The target was a bacterial DUF465 domain-containing protein: MPDKELIARLMKENEEFRVLREEHLEFERQIEALKKRKPRGDSTHFEIETIKKKKLKGKDKMEVILTKYR

The starting antibody Fv, numbered sequentially along each chain, was: VH: QVQLVQSGGGVVQPRRSLRLSCAASGFTFSDYFMHWVRQAPGKGLEWVAVIGLSNVSQYYADSVKGRFTVSRDNSKNTLYLQMNSLRAEDTSVYYCARPQGDDGSGYYSIYPLDTWGQGTLVTVSS VL: QPVLTQPPSASGSPGQRVTISCSGSSSGFGSSLVNWYQQLPGTAPKLLIYSNNNRPSGVPDRFSGSKSGTSASLAISGLQSEDEAVYYCAARDPKKPKQWVFGGGTKLTVL

A model of the two together, with the target as the first chain:
């Protein structure tokens, strides 16, 4: 099954995957919002890096789930 | 010891405002999405709001959207709920809550709310 | 708006087994992970069961959860007087997964 179809299926059928993907997209949104905040202080940079690390962990968890169906 | 300690409740008249506070300790507050859940006297639990890791992303129940604002100050480990244009139906015990975290890595979790504050009563009465 | 429906009350005698049902109003709840909370009188809710059938540390194994389709069940075996509480099921809204939906609660009386 192509990954595009598998992702669409899991978004409907697997809440763990659905939540992880929704939070991945939410983290992208938060990073972009933080980048637009001015002035950009040291705390903003730290916030962005913290979110990037969490986004990467979520992506790894989603990949584990996808691997089970490939 | 993971703990959420709430303050700021009270009796207010309709159409007035109130701000609730929730002080966090025993965990890395900035790693967690935070929630507000309320319970009207003698009634069930109702989800109210969630805030992301910073003040750039918030989501609300339809019943409070446009009137309530959730915010956080990560330097003070404190979550806030600003309640404007209060109505009698907003009378509730308000709980702050943290999602279940994993062992010390502490980022967002797909799991439910495992740490709750003690609750703060808000009474909206003329 | 999606709804989780629970019976308003349940009862049992000490030592018996009781079950509390939770039915989702939307077919989207078929893929949802259902959680259960216990609320003792005058206290905040406590997480009892997560992700359909898992117990947090410190929750006795006489509490168990299950799910079939859009319906979930909490079972309490070996009923004790301390189990008298209100029990809530909860799930993420299938269309708005950042939000929690709670059932109306079931008041459990121990006879």
């Amino acid at each position: 099954m192509p990954d595009k179809e598998l992702i669409a299926r899991l978004m409907k059928e697997n809440e763990e995957f659905r939540v992880l993907r929704e939070e991945h997209l939410e983290f992208e949104r938060q990073i972009e919002a933080l980048k637009k905040r001015k002035p950009r202080g040291d705390s903003t940079h730290f916030e962005i890096e913290t979110i990037k690390k969490k986004k990467l962990k979520g992506k790894d968890k989603m990949e584990v789930i996808l691997t089970k169906y490939r | 010891q993971v703990q959420l300690v709430q303050s700021g409740g009270g009796v207010v008249q309709p159409r007035r405002s109130l701000r609730l506070s929730c002080a966090a300790s025993g965990f890395t507050f900035s790693d967690y999405f935070m929630h507000w859940v309320r319970q009207a006297p003698g009634k069930g639990l109702e989800w109210v709001a969630v805030i992301g890791l910073s003040n750039v992303s918030q989501y609300y129940a339809d019943s409070v959207k446009g009137r309530f604002t959730v915010s956080r100050d990560n330097s003070k480990n404190t979550l806030y709920l600003q309640m404007n244009s209060l109505r009698a139906e907003d009378t509730s015990v308000y709980y702050c809550a943290r999602p279940q975290g994993d062992d010390g890595s502490g980022y967002y979790s797909i799991y439910p709310l495992d740490t709750w504050g003690q609750g703060t009563l808000v009474t909206v009465s003329s | 708006q999606p709804v989780l429906t629970q019976p308003p009350s349940a009862s049992g005698s000490p030592g018996q087994r009781v079950t509390i049902s939770c039915s989702g109003s939307s077919s989207g709840f078929g893929s949802s992970l259902v959680n259960w909370y216990q609320q003792l009188p005058g206290t905040a809710p406590k997480l009892l069961i997560y992700s359909n059938n898992n117990r947090p540390s410190g929750v006795p194994d006489r509490f168990s959860g299950s799910k079939s389709g859009t319906s979930a069940s909490l079972a309490i075996s070996g009923l004790q007087s301390e189990d008298e509480a209100v029990y809530y099921c909860a799930a993420r809204d299938p269309k708005k997964p950042k939000q929690w939906v709670f059932g109306g609660g079931t008041k459990l009386t121990v006879l």

All structures were computed, so every effect on binding is a prediction rather than a measurement.

Light S31→G/S32→E, in CDR-L1, was computed to be unfavorable against the starting design, which remained the reference, the best design so far. The serines had hydrogen-bonded to target E15, R18 and the K12 backbone, and the mutant could not be placed reliably. Losing both hydroxyls and setting a carboxylate beside target E15 may each have contributed.

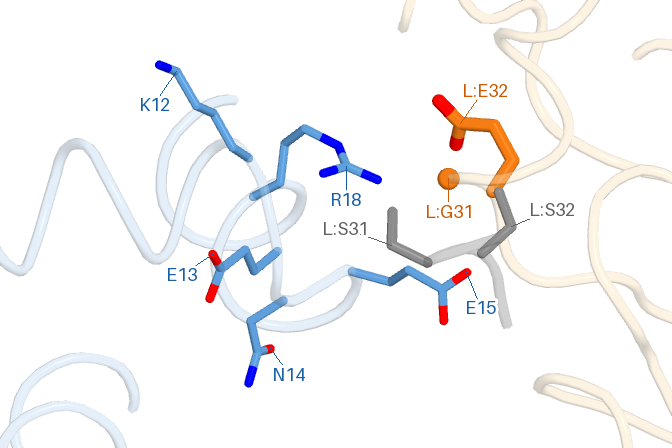
Light S31→G/S32→E is shown with target K12, E13, E15 and R18, with old side chains gray, new ones orange and target residues blue. In every panel, a dashed line is a polar contact in that particular model; the text goes by what most predictions agree on, which may be fewer bonds.

Light L33→Y, in the same loop, left predicted binding essentially unchanged and was not kept. Like leucine, tyrosine lay against target E15 and bonded to it through the backbone, an interaction that needs no particular side chain.

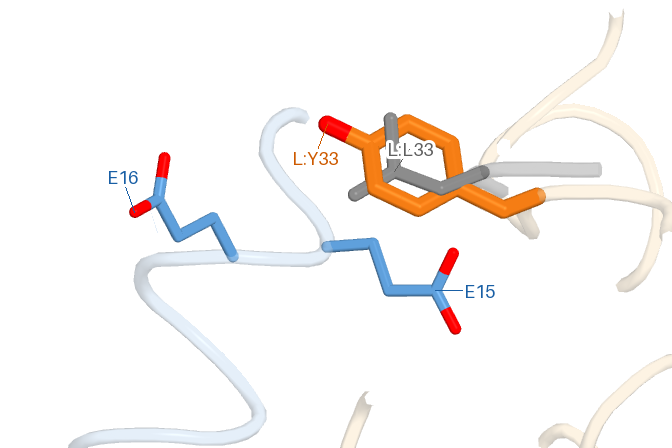
Light L33→Y is shown with target E15 and E16.

Light P97→K, in CDR-L3, was computed to be favorable and became the reference. Proline had rested against target E22, whereas lysine formed a salt bridge with E26, suggesting that a positive charge suited this acidic stretch of helix. The pose also shifted, bringing heavy S105 against target K61 and drawing heavy F33 and L53 off target F27.

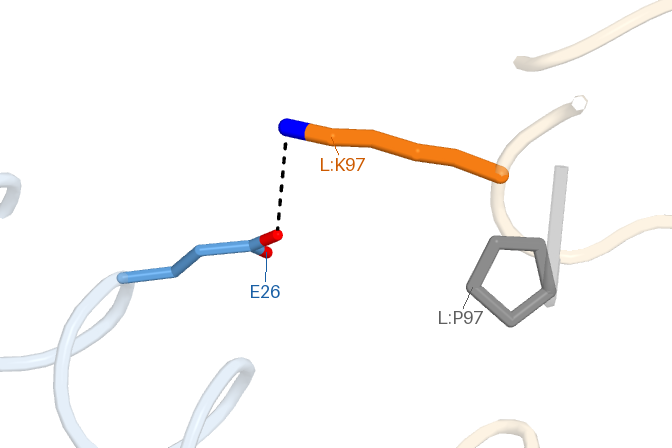
Light P97→K is shown with target E26, the old binder overlaid on the new pose.

With heavy G106→I, in CDR-H3, the antibody was far less likely to bind, by the model. Glycine had made no persistent target contact, and no dependable pose emerged for the mutant. In this background, the loop may have been unable to accommodate a branched side chain.

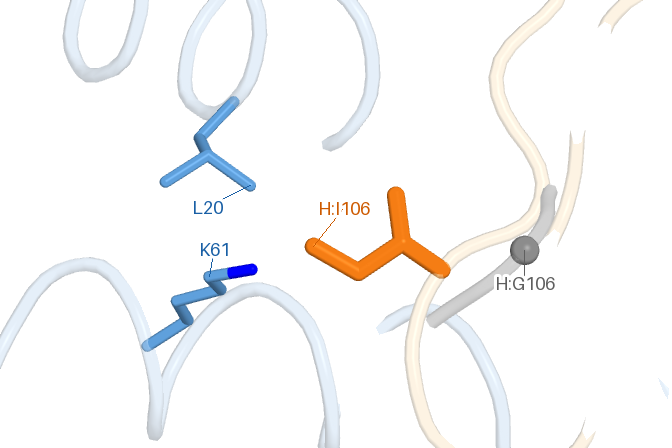
Heavy G106→I is shown with target L20 and K61.

Heavy S109→R/light K98→H, spanning both CDR3 loops, was computed to be strongly unfavorable. Serine had hydrogen-bonded to target E23 through backbone and hydroxyl, while lysine had formed salt bridges with E23 and E26. The mutant's placement was uncertain, but disturbing both partners of E23 was a plausible cause.

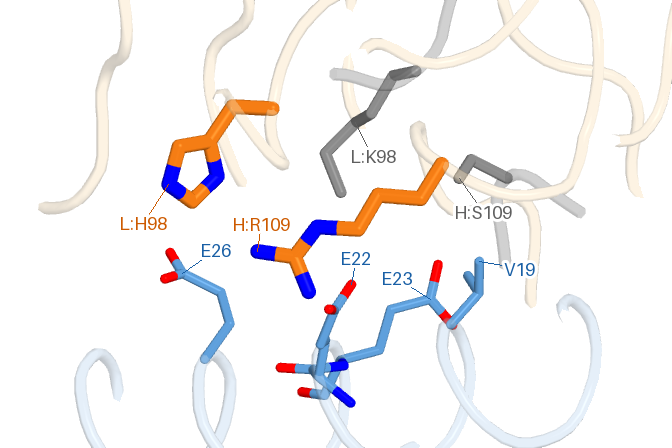
Heavy S109→R/light K98→H is shown with target V19, E22, E23 and E26.

Heavy S105→D/light L33→A made binding much less likely in the model. The CDR-H3 serine had touched target K61, and leucine had packed against E16 while bonding to E15. Although aspartate might have paired with K61, there was no trustworthy pose to support this.

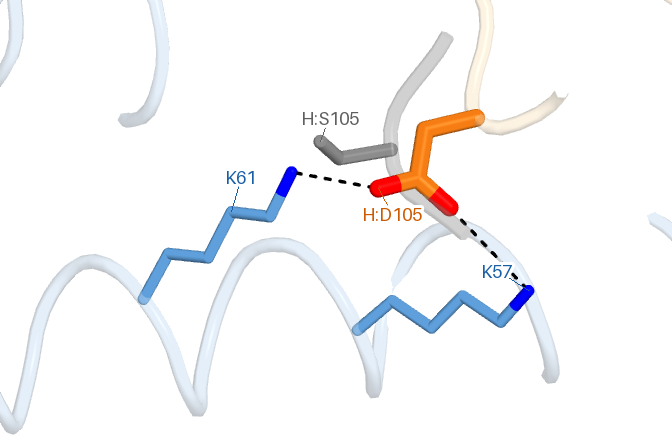
Heavy S105→D is shown with target K57 and K61.

For light S31→D/K98→L, the computed effect was unfavorable. Light position 31 only grazed the target before and after, while leucine replaced the salt bridges to target E23 and E26 with packing against E26 in a shifted pose. That packing may have been too little compensation, or aspartate may have been ill suited to the nearby target E13 and E15.

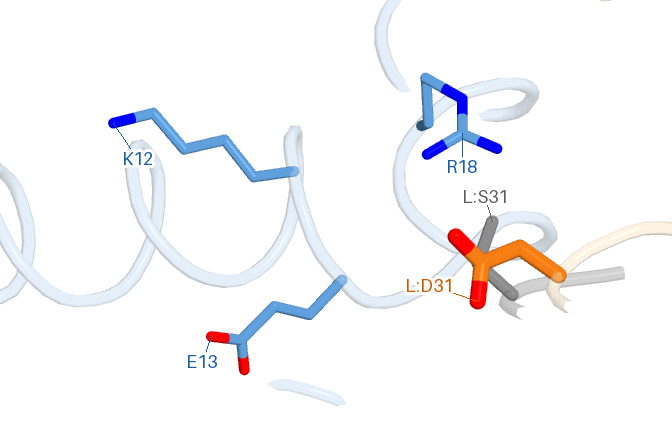
Light S31→D is shown with target K12, E13 and R18.

The heavy S105→D/light L33→I mutant was far less likely to bind, by the model. No reliable structure showed what became of the contacts with target K61, E15 and E16. Since preserving hydrophobic bulk at light 33 brought no rescue, suspicion fell on the recurring aspartate, though it was never tested alone.

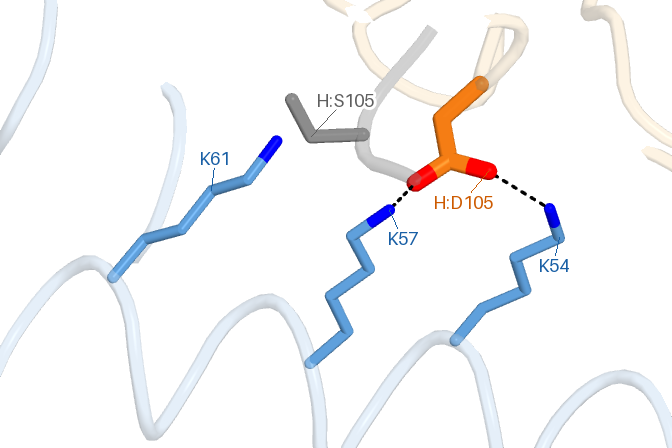
Heavy S105→D is shown with target K54, K57 and K61.

Heavy G52→W/light K98→F was computed to be favorable, and both mutations entered the reference. In CDR-H2, where glycine had lacked a lasting contact, tryptophan lay across target E23, E26 and F27. Phenylalanine exchanged the lysine's salt bridges for packing against target E22, E23 and E26, and the pose shifted. Broad rings probably covered this helix well, since even glutamate offers methylene groups for packing, but neither mutation could be credited separately.

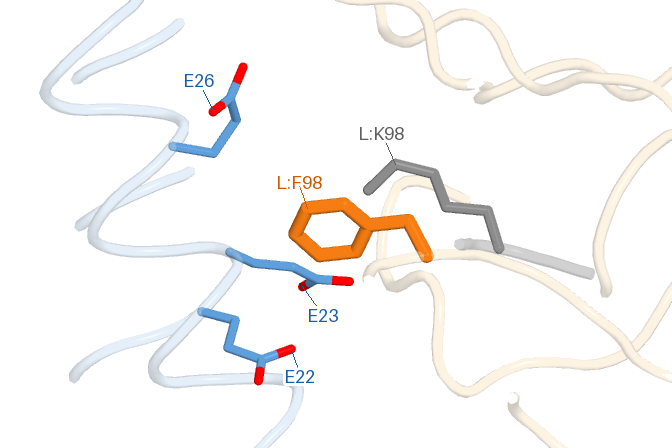
Light K98→F is shown with target E22, E23 and E26.

Heavy G106→I/light L33→Y lowered the modeled likelihood of binding. Isoleucine, like glycine, found no stable contact, and tyrosine preserved the backbone bond to target E15. A hydrogen bond from heavy S57 to target Q30 disappeared, but contacts at the mutated sites did not explain the result.

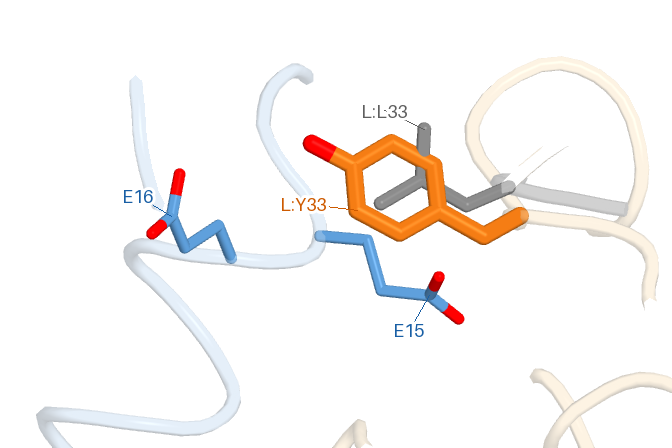
Light L33→Y is shown with target E15 and E16.

The heavy L53→F/light L33→Y/light D93→N mutant was more likely to bind, by the model, and became the reference. Phenylalanine kept the CDR-H2 contact with target K54 and added F27, while tyrosine gained packing and a hydrogen bond with target E16. Light 93, in CDR-L3, had no consistent contact in either form. Aromatic packing, the new bond and reduced negative charge could all have helped.

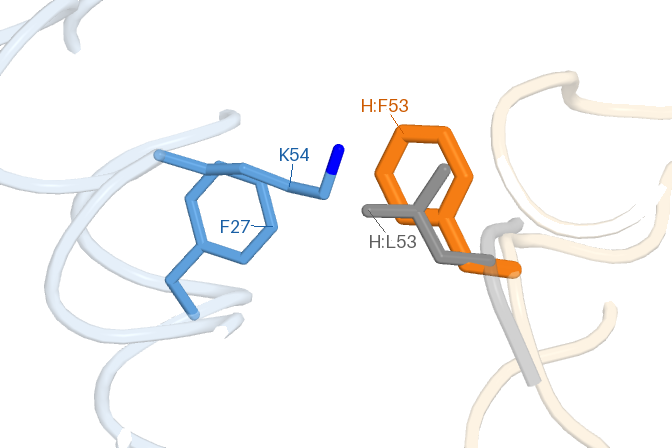
Heavy L53→F is shown with target F27 and K54.

Heavy S109→R/light Y33→R was computed to be unfavorable. Heavy R109 traded the serine's hydrogen bonds to target E23 for a salt bridge, but also approached the positively charged target K61. Light R33 retained the backbone bond to target E15 and lost E16. The new ion pair apparently did not offset these costs.

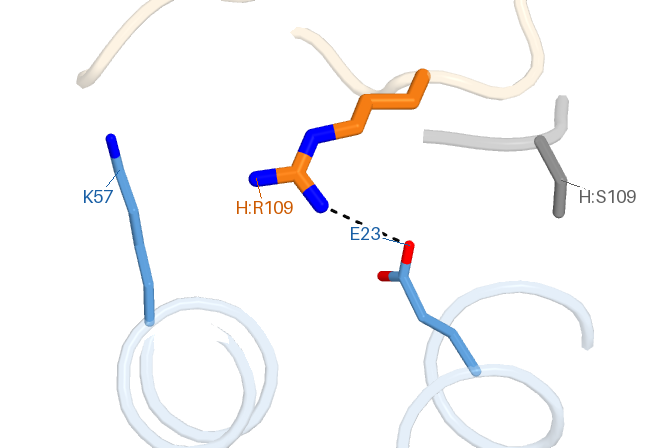
Heavy S109→R is shown with target E23 and K57, the old binder overlaid on the new pose.

Heavy S57→R, in CDR-H2, had a strongly unfavorable computed effect. Serine had hydrogen-bonded to target E26 and Q30; arginine formed a salt bridge with E26 but gave up Q30. Heavy Y59 and Y107 also lost packing, suggesting that the long side chain unsettled the wider interface despite its complementary charge.

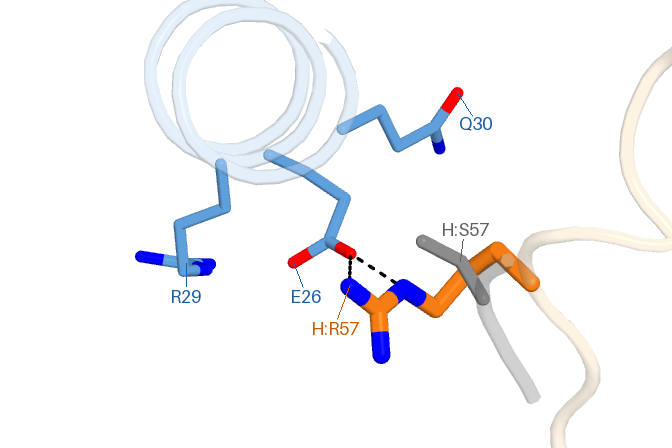
Heavy S57→R is shown with target E26, R29 and Q30.

Heavy G106→I/I110→L raised the modeled likelihood of binding and was carried into the reference. Where glycine had only brushed the surface, isoleucine packed against target L20, K57 and K61. Leucine retained the contacts with target E15 and V19, though not E16. The earlier setbacks with G106→I suggested that its fit depended on the surroundings, perhaps on heavy L110 or the mutations accumulated by then.

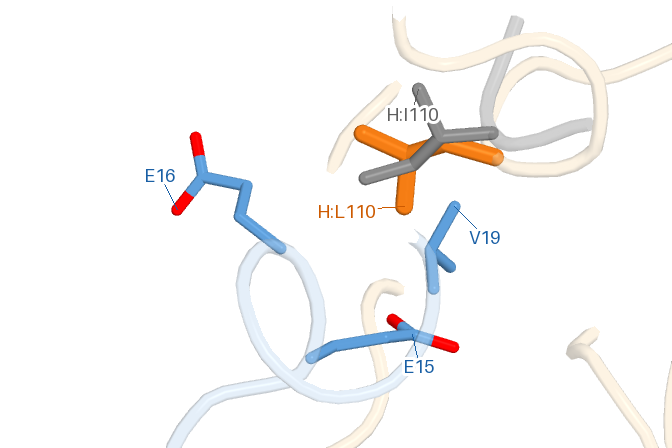
Heavy I110→L is shown with target E15, E16 and V19.

Heavy W52→M/F53→L was computed to be unfavorable. Methionine reached target E26 and Q30 but lost the tryptophan's contacts with E23 and F27, whereas leucine kept target F27 and K54 and added I51. Reduced coverage at heavy 52 therefore seemed the likelier cause, although the mutations were not separated.

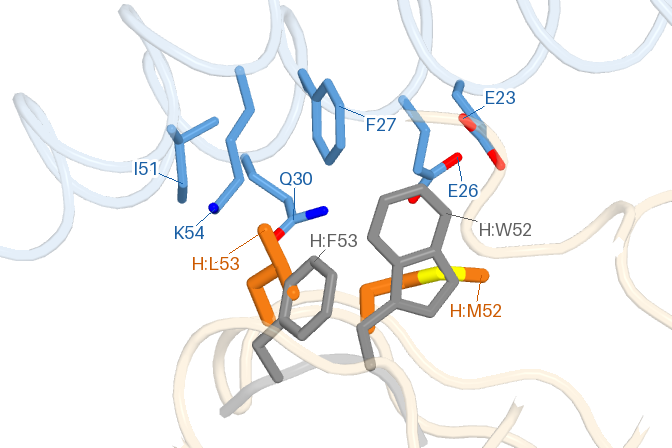
Heavy W52→M/F53→L is shown with target E23, E26, F27, Q30, I51 and K54.

With heavy Y108→Q/light G28→D, binding was less likely, by the model. Glutamine preserved the CDR-H3 backbone bond to target E23 but not the ring's packing against E23, F27 and K54, a probable source of the decline. Light 28 made no steady contact either way, although its CDR-L1 neighbors S31 and Y33 lost hydrogen bonds to target R18 and E16, respectively.

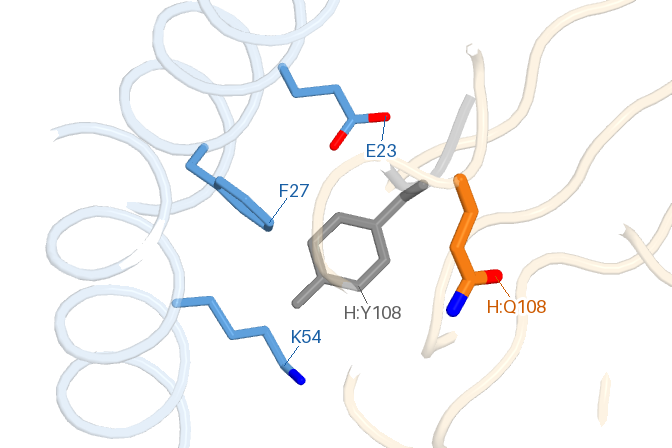
Heavy Y108→Q is shown with target E23, F27 and K54.

The best design overall combined heavy G52→W/L53→F/G106→I/I110→L with light L33→Y/D93→N/P97→K/K98→F. By the model, it was far more likely to bind than the starting antibody, and its interface was predicted with confidence.

Its sequence was: VH: QVQLVQSGGGVVQPRRSLRLSCAASGFTFSDYFMHWVRQAPGKGLEWVAVIWFSNVSQYYADSVKGRFTVSRDNSKNTLYLQMNSLRAEDTSVYYCARPQGDDGSIYYSLYPLDTWGQGTLVTVSS VL: QPVLTQPPSASGSPGQRVTISCSGSSSGFGSSYVNWYQQLPGTAPKLLIYSNNNRPSGVPDRFSGSKSGTSASLAISGLQSEDEAVYYCAARNPKKKFQWVFGGGTKLTVL

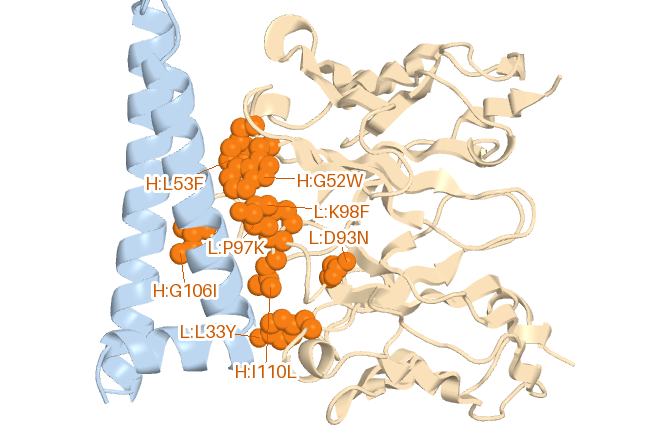
The whole final complex is shown with the target pale blue, the binder pale orange and side chains that differ from the start as orange spheres.

Taken together, the predictions favored aromatic coverage of the target surface around E22, E23, E26, F27 and K54, supplied by heavy W52, F53 and Y108 and light F98. Hydrophobic side chains at heavy 106, 107 and 110 covered target V19, L20 and their surroundings, although isoleucine at 106 was favored only in a later background, alongside heavy L110. Small hydroxyl-bearing residues at heavy 54, 57 and 109 bonded to target E47, E26 and E23, respectively, while light S31 and Y33 held the stretch from target K12 to R18. Positive charge fitted at light 92 and 97, opposite target E15, E22 and E26.

Charge complementarity alone was nevertheless a poor guide. The predictions disfavored arginine at heavy 57 and, with the caveat that these came in combinations, arginine at heavy 109, acidic residues at heavy 105 or light 31 and 32, and removal of the rings at heavy 52 and 108.